The surface that this antibody Fv covers on Gene 66 protein has two kinds of chemistry. Its loops offer backbone groups for hydrogen bonding, while its helices present leucines and a valine alongside charged arginines.

Target sequence: MSNVWFTSDLHIGHAKVAEDRDWAGPDHDLHLAELWDEQVGKEDVVWILGDISSGGTRAQLDALGWLLNRPGRKRLILGNHDRPHPMYRDAPRLSRLYWNVLDYMSTAARLRVPLDGGGHTNVLLSHFPYVGDHTAEQRFTQWRLRDEGLILLHGHTHSRIIRSTMTNPRQIHVGLDAWHDLVPMDEVREMVNDIEEGL

Starting design: VH: QVQLVQSGAEVKKPGSSVKVSCKASGGSISYLDIHWVRQAPGQGLEWMGEIYPASGQTDYNQRFKGRVTITADESTSTAYMELSSLRSEDTAVYYCAREDPGDFLLPMVIWGQGTLVTVSS VL: DIVMTQTPLSLSVTPGQPASISCRSSQSLVNVFGIQLLHWYLQKPGQSPQLLIYEASNRLSGVPDRFSGSGSGTDFTLKISRVEAEDVGVYYCMQSYELPLTFGQGTKLEIK

Computed backbone of the complex, before any changes:
Amino acid sequence: MSNVWFTSDLHIGHAKVAEDRDWAGPDHDLHLAELWDEQVGKEDVVWILGDISSGGTRAQLDALGWLLNRPGRKRLILGNHDRPHPMYRDAPRLSRLYWNVLDYMSTAARLRVPLDGGGHTNVLLSHFPYVGDHTAEQRFTQWRLRDEGLILLHGHTHSRIIRSTMTNPRQIHVGLDAWHDLVPMDEVREMVNDIEEGL
Amino acid sequence: QVQLVQSGAEVKKPGSSVKVSCKASGGSISYLDIHWVRQAPGQGLEWMGEIYPASGQTDYNQRFKGRVTITADESTSTAYMELSSLRSEDTAVYYCAREDPGDFLLPMVIWGQGTLVTVSS
Amino acid sequence: DIVMTQTPLSLSVTPGQPASISCRSSQSLVNVFGIQLLHWYLQKPGQSPQLLIYEASNRLSGVPDRFSGSGSGTDFTLKISRVEAEDVGVYYCMQSYELPLTFGQGTKLEIK
Repeated sequence: MSNVWFTSDLHIGHAKVAEDRDWAGPDHDLHLAELWDEQVGKEDVVWILGDISSGGTRAQLDALGWLLNRPGRKRLILGNHDRPHPMYRDAPRLSRLYWNVLDYMSTAARLRVPLDGGGHTNVLLSHFPYVGDHTAEQRFTQWRLRDEGLILLHGHTHSRIIRSTMTNPRQIHVGLDAWHDLVPMDEVREMVNDIEEGL
Repeated sequence: QVQLVQSGAEVKKPGSSVKVSCKASGGSISYLDIHWVRQAPGQGLEWMGEIYPASGQTDYNQRFKGRVTITADESTSTAYMELSSLRSEDTAVYYCAREDPGDFLLPMVIWGQGTLVTVSS
Repeated sequence: DIVMTQTPLSLSVTPGQPASISCRSSQSLVNVFGIQLLHWYLQKPGQSPQLLIYEASNRLSGVPDRFSGSGSGTDFTLKISRVEAEDVGVYYCMQSYELPLTFGQGTKLEIK
């Protein structure tokens, strides 16, 4: 049986982000590789909710090489630092290199998550939250999913907070800055059920 | 149609600093690597470093780390390179160069005209 | 650092004759996608460098077809089938495989 994992904002090779992540120690990219390689099986799925690199050409090539060496099937939900994102004019041409590494690539996705009382609920995946940003002003609003009540897994904010009901009660941050680790489906499922129960 | 226009030539004394600007016309610099390359008189090309303005990520040639600072101002589409503690060996033409927006494996396609910095007492 | 070694460092060529420039890297420039991250630039007298050949063998749009690039791994060649007066300048190979980006020493091409 394969496992499903979530993460975001890897920022492989990004010195400034690495400096902000004291928990990753002196070699940020190596630390992330060790976390991944110890947990992720060959047949597992890892959803990456955007920003594998800082977004420059060298950075993207290095991040793709780093990902290629990781076990599991990698599925990328595109962020603003991922050049295949359709916000860039030449995204279709640049996506070719990403497909060499990725099992799936899109700006959004939908998962069905079982409810404890039976049935399922739909959960959306996006790099961007419904509300919030890494900066004081909300950027990329054109690329954000409209909040029509579905639970959202997201990245982008670099927040140390997983959930904030003051911000939006139906969005869950799966990024490394909140978790310091990959997020297993069981954790996501628990939070989804909590949200559906009003908690 | 994009052009990189650099600031004018400068004469500097040893121990001082110089800051060269590189302004893009006809497009944003936010999502493209901007490189700095220098060429001493009669010599070859030497890569100094780069910046990706949207993230602020910089990478420097270790030969210059500690003396070179590369920055960008997205609102004015201008990149800057500052070299401190100047020595006579820093006399060179300094170029900025930008990658191609259509194929990001093509570094340094568009070049500025170059800025001569002369360091003499 | 990847060392890029060009030979010869100087060429004097009669117009209409071929020219060949070699570039050798201290390690392979093939990335995980099989792409040769080696490029050729020309710096004409008094001008900024201009890209001619990217990824070892691809001519940039607008570059005359008398220019061709070849090679793989660590050994690369730029050829000019019939040298013209406008080809005068210094030719550089450059690797983008890893930081720092490094150039060859340059090959000065003159007309004789």

Binder residues are marked HC (heavy chain) or LC (light chain), and unmarked residues are the target's. Numbering is sequential along each chain, with no antibody scheme applied. All structures and effects on binding are computed predictions, not measurements. Each mutant is built on the best design so far, the incumbent, and compared with it.

## Mutant 1

Would HC Y31G + LC E98V hurt the binder's grip on the target?

Result: Yes, it is predicted to weaken binding. HC Y31, in CDR-H1, rests against Y88 and hydrogen bonds through its backbone to R83, while LC E98, in CDR-L3, only grazes R58. Losing the ring and loosening the backbone could explain the drop, but the mutant has no reliable structure and neither substitution is isolated.

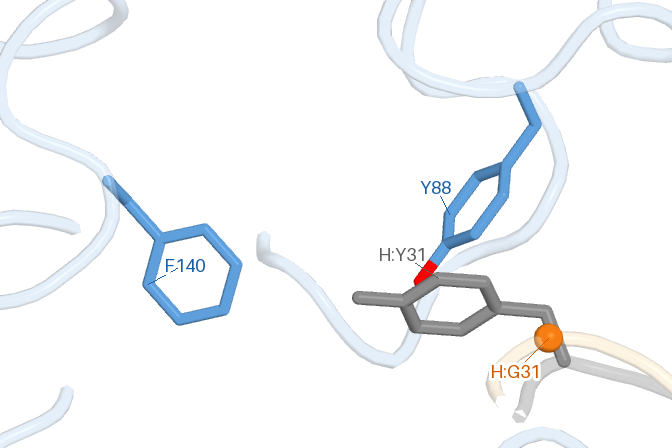
HC Y31G is shown near Y88 and F140, with the old side chain gray, the new residue orange and target residues blue. Throughout, dashed lines are the polar contacts of just the one model drawn; the text counts only contacts that most of the models share.

## Mutant 2

Should HC Y52R be avoided?

Result: Yes, predicted binding drops. HC Y52, in CDR-H2, lies across S54, G55 and G56 and hydrogen bonds to the G55 backbone. Glycines leave backbone exposed, which probably suits a flat ring better than a flexible, charged arginine, though the mutant's placement is uncertain.

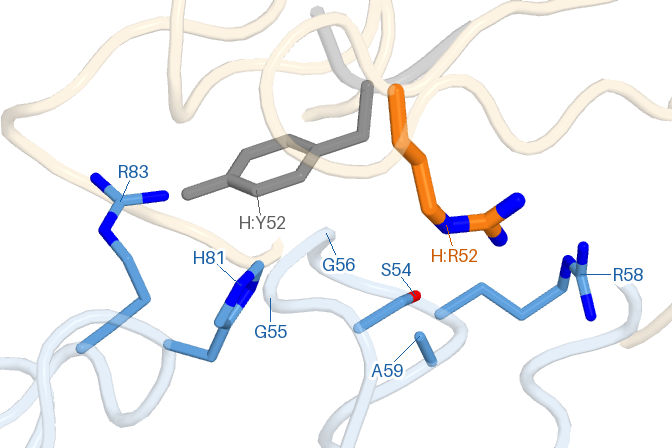
HC Y52R is shown with target residues including S54, G55, G56 and R83.

## Mutant 3

Were the binder to carry HC Y52G + LC F33L, how would it fare?

Result: Likely worse than the incumbent. Glycine removes the ring covering S54 to G56, and leucine shrinks LC F33, the CDR-L1 residue lying against L64, L97, N100 and V101. Either could cost packing, but no dependable model of this complex shows what remains.

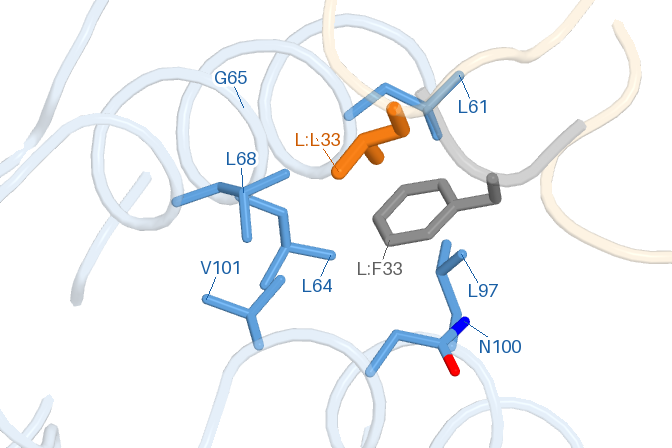
LC F33L is shown among target residues including L64, L97, N100 and V101.

## Mutant 4

Does LC E98Q leave the binder holding the target better or worse?

Result: Better, by prediction, and it becomes the incumbent. The glutamate only brushes R58, the glutamine has no lasting target contact, and LC F33 loses touch with L97. These contacts do not explain why removing the charge helps.

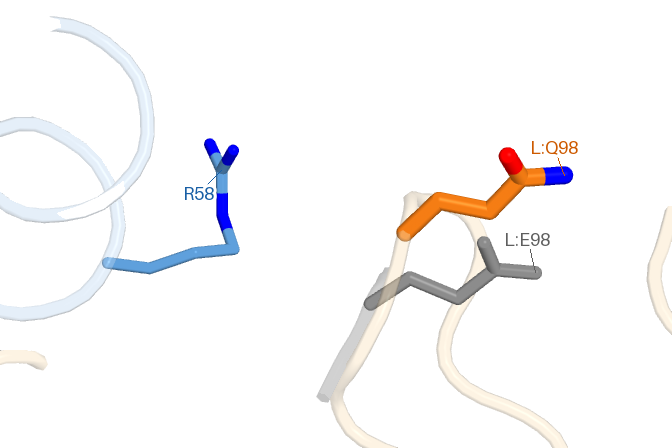
LC E98Q is shown beside target R58.

## Mutant 5

Does HC G102S leave binding unchanged?

Result: Yes, computed binding is about the same, so the incumbent stays. This CDR-H3 glycine has no persistent target contact in the incumbent, and serine just reaches R93. The small polar side chain appears to be tolerated while adding little.

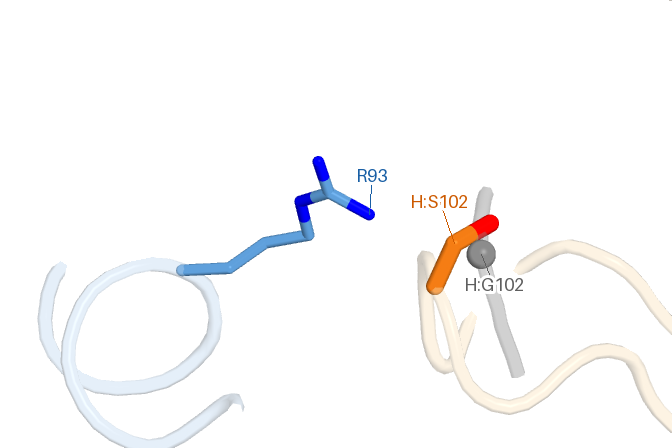
HC G102S is shown beside target R93.

## Mutant 6

Would HC G56D + LC Y97H loosen the binder's hold?

Result: No, it is expected to improve it, and both substitutions are carried forward. HC position 56, in CDR-H2, makes no consistent contact before or after. In CDR-L3, LC H97 hydrogen bonds through its backbone to R58, where the incumbent's tyrosine has no stable contact. The HC S55 backbone also gains a hydrogen bond to H14. Better seating of the loops may be the cause, but neither substitution can take the credit alone.

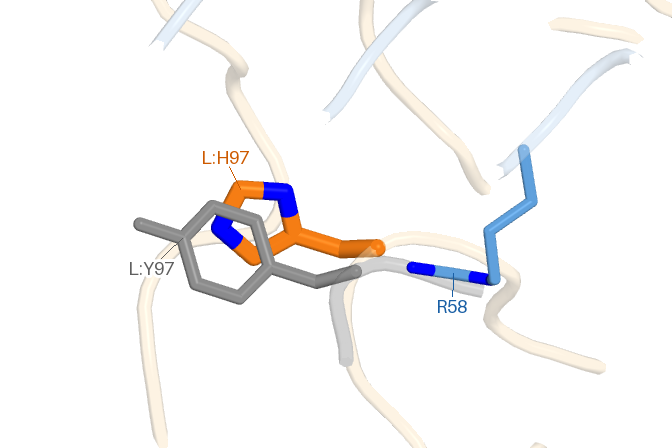
LC Y97H is shown next to target R58.

## Mutant 7

Is LC Q98Y a substitution to avoid?

Result: Not necessarily; it is predicted to be neutral, and glutamine stays. LC Q98 now skims R58, whereas tyrosine finds no regular partner. HC Y52 gains a hydrogen bond to R83 without evident benefit. LC position 98 seems too peripheral for a ring to add useful packing.

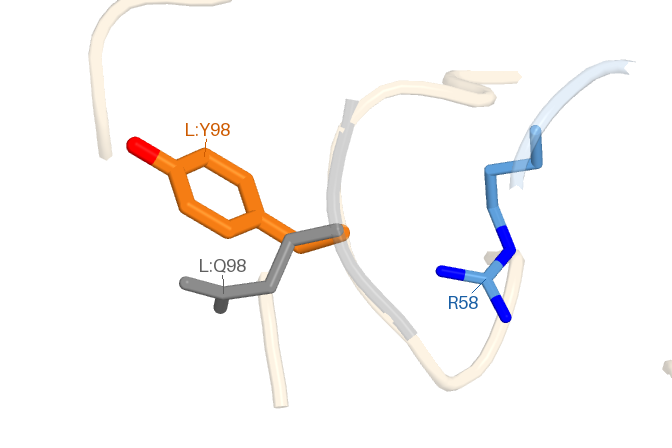
LC Q98Y is shown with target R58.

## Mutant 8

How would a binder carrying HC L32S fare against the target?

Result: Likely better than the incumbent, which it replaces. Neither leucine nor serine at this CDR-H1 position keeps contact with the target, and HC F104 loses its packing against L97. The smaller, polar residue might let the loop settle differently, but the contacts leave the gain unexplained.

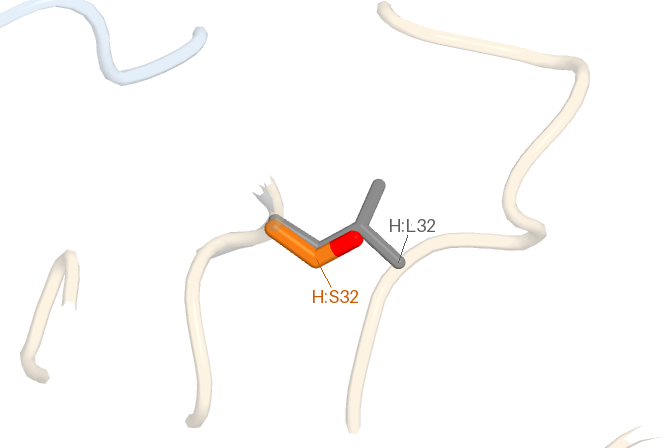
HC L32S is shown with no target residue close enough to draw.

## Mutant 9

Is binding better or worse with HC S55T + HC F104A?

Result: Worse, as modelled. In CDR-H2, threonine keeps serine's contacts with S54 and rests against H14 and H81, but lacks the backbone hydrogen bond to H14. In CDR-H3, HC F104 nestles among G56, T57, Q60, R83 and L94, while alanine merely grazes R93. HC D103 also loses its salt bridge to R93, though LC I35 gains contact with L97. The missing ring is a plausible cause, but threonine may contribute.

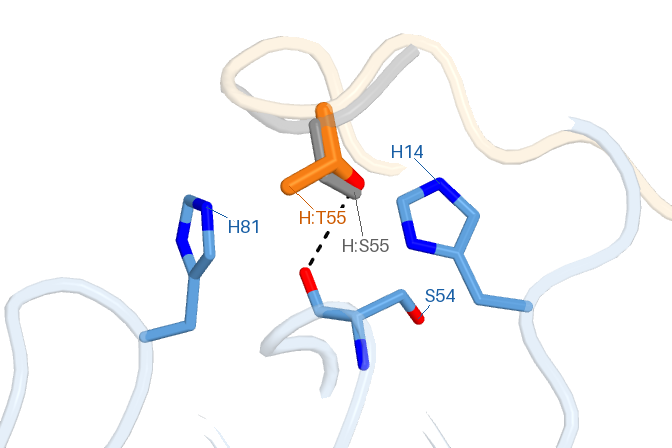
HC S55T is shown with target H14, S54 and H81.

## Mutant 10

Does binding stay the same with HC D56G + HC F104A?

Result: No, predicted binding goes down. In this incumbent HC D56 forms a salt bridge with K16, which glycine gives up. HC A104 hydrogen bonds through its backbone to T57 and D90 but loses the ring's packing. R58 gains backbone hydrogen bonds from LC S96 and LC H97 while losing salt bridges to HC E50 and HC D59. Both alanine mutants fall behind, suggesting that HC position 104 needs bulk, although neither isolates it.

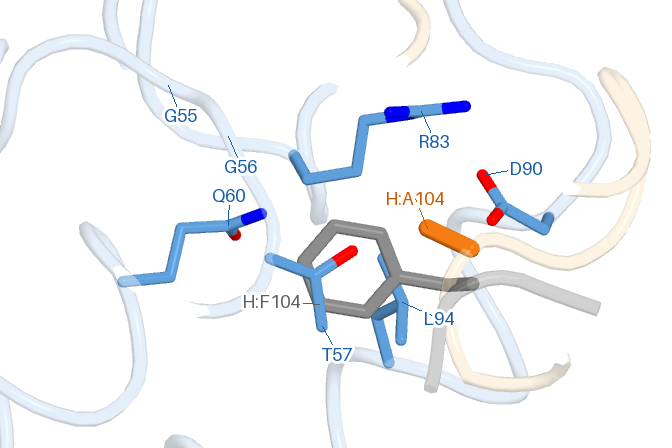
HC F104A is shown among target residues including T57, R83, D90 and L94.

## Mutant 11

Would HC Y52L hurt the binder's grip?

Result: Yes, binding is predicted to be far weaker. Leucine is hydrophobic, but has neither tyrosine's flat face to lay over S54 to G56 nor a hydroxyl to offer the G55 backbone. That explanation is an inference, since the mutant cannot be placed reliably on the target.

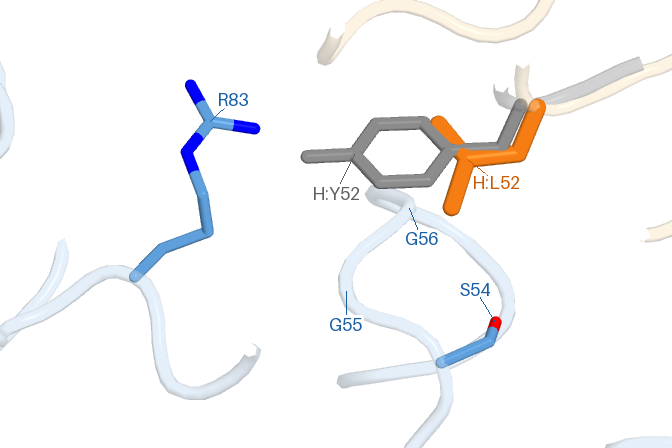
HC Y52L is shown with target S54, G55, G56 and R83.

## Mutant 12

Should LC L99W be avoided?

Result: Yes, computed binding falls. Both side chains at this CDR-L3 position lean on R58, but with tryptophan the salt bridges from HC E50 and HC D59 to that arginine disappear, as does the hydrogen bond from HC Y52 to G55. CDR-H3 gains contacts, one of them placing HC D103 near the similarly charged D90. The large indole probably crowds R58 away from its acidic partners.

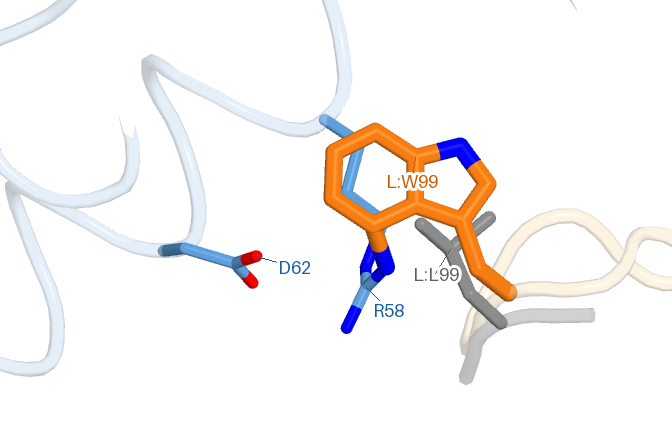
LC L99W is shown near target R58 and D62.

## Mutant 13

Were the present incumbent to carry HC G102S, how would it fare?

Result: Likely better, and serine is carried forward. Here the glycine backbone hydrogen bonds to R93, whereas serine only brushes it, and LC I35 gains packing against L97. That hydrophobic contact may help, but the cause is unclear. The same substitution is neutral in mutant 5, so its effect appears to depend on the substitutions adopted since.

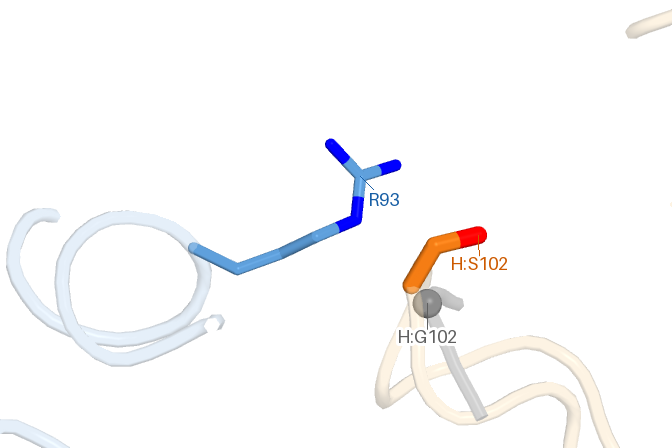
HC G102S is shown with target R93.

## Mutant 14

With HC F104M + LC L99V, does the binder grip the target better or worse than the incumbent does?

Result: Better, by prediction, and the pair joins the incumbent. Methionine keeps phenylalanine's contacts with T57, R83 and L94, adding packing against G56 and a backbone hydrogen bond to D90. Valine, like leucine, rests on R58. HC S102 now meets R89 and HC L105 meets R93. Against this, HC D103 approaches the acidic D90, HC E99 loses its hydrogen bond to T57, and LC F33 parts from L97. A flexible side chain and a smaller one may allow a closer fit, though their shares cannot be separated.

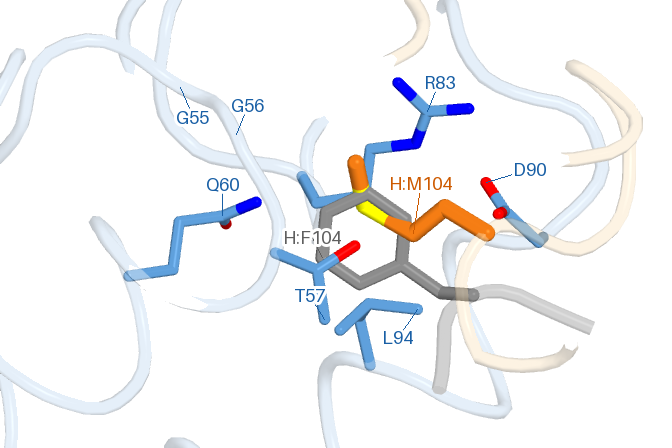
HC F104M is shown among target residues including G56, T57, R83, D90 and L94.

## Mutant 15

Does HC Y52D leave binding unchanged?

Result: No, predicted binding goes down sharply, and the incumbent stays. Aspartate is probably too short to cover S54 to G56 as tyrosine does, and its charge would be costly to bury against backbone carbonyls. No trustworthy structure of the mutant is available to confirm this.

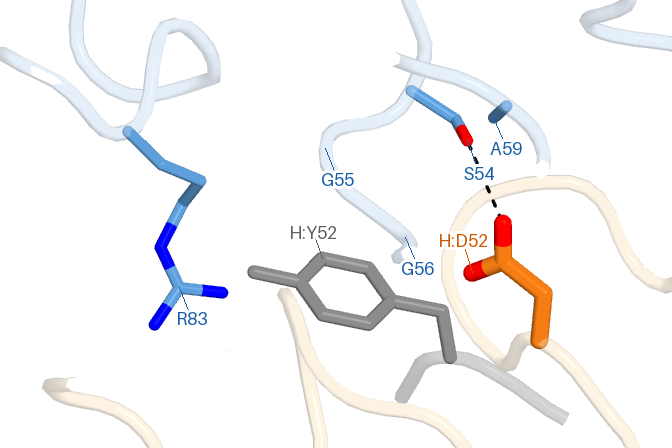
HC Y52D is shown with target S54, G55, G56, A59 and R83.

## What the target wants

The best design is mutant 14, predicted to bind far better than the start. It carries HC L32S + HC G56D + HC G102S + HC F104M + LC Y97H + LC E98Q + LC L99V.

Final design: VH: QVQLVQSGAEVKKPGSSVKVSCKASGGSISYSDIHWVRQAPGQGLEWMGEIYPASDQTDYNQRFKGRVTITADESTSTAYMELSSLRSEDTAVYYCAREDPSDMLLPMVIWGQGTLVTVSS VL: DIVMTQTPLSLSVTPGQPASISCRSSQSLVNVFGIQLLHWYLQKPGQSPQLLIYEASNRLSGVPDRFSGSGSGTDFTLKISRVEAEDVGVYYCMQSHQVPLTFGQGTKLEIK

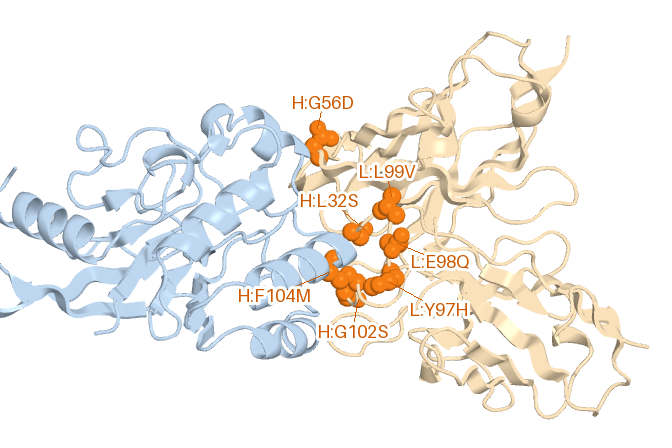
The final complex is shown with the target pale blue, the binder pale orange and side chains that differ from the start as orange spheres.

The predictions most clearly favor tyrosine at HC position 52, covering the target's S54 to G56. They also favor a sizeable hydrophobic residue, methionine or phenylalanine, at HC position 104 among T57, R83 and L94. R58 appears best served by valine or leucine at LC position 99, with salt bridges from HC E50 and HC D59. The aromatic HC Y31 on Y88 and LC F33 on the helical patch around L64 and V101 seem worth keeping, though each is changed only in a pair. Where direct contact is sparse, the predictions favor serine at HC position 32, glutamine over glutamate at LC position 98 and, depending on the rest of the design, serine at HC position 102.

They disfavor arginine and especially leucine or aspartate at HC position 52, and tryptophan at LC position 99. With less certainty, they also disfavor cutting the interface rings down to glycine or alanine.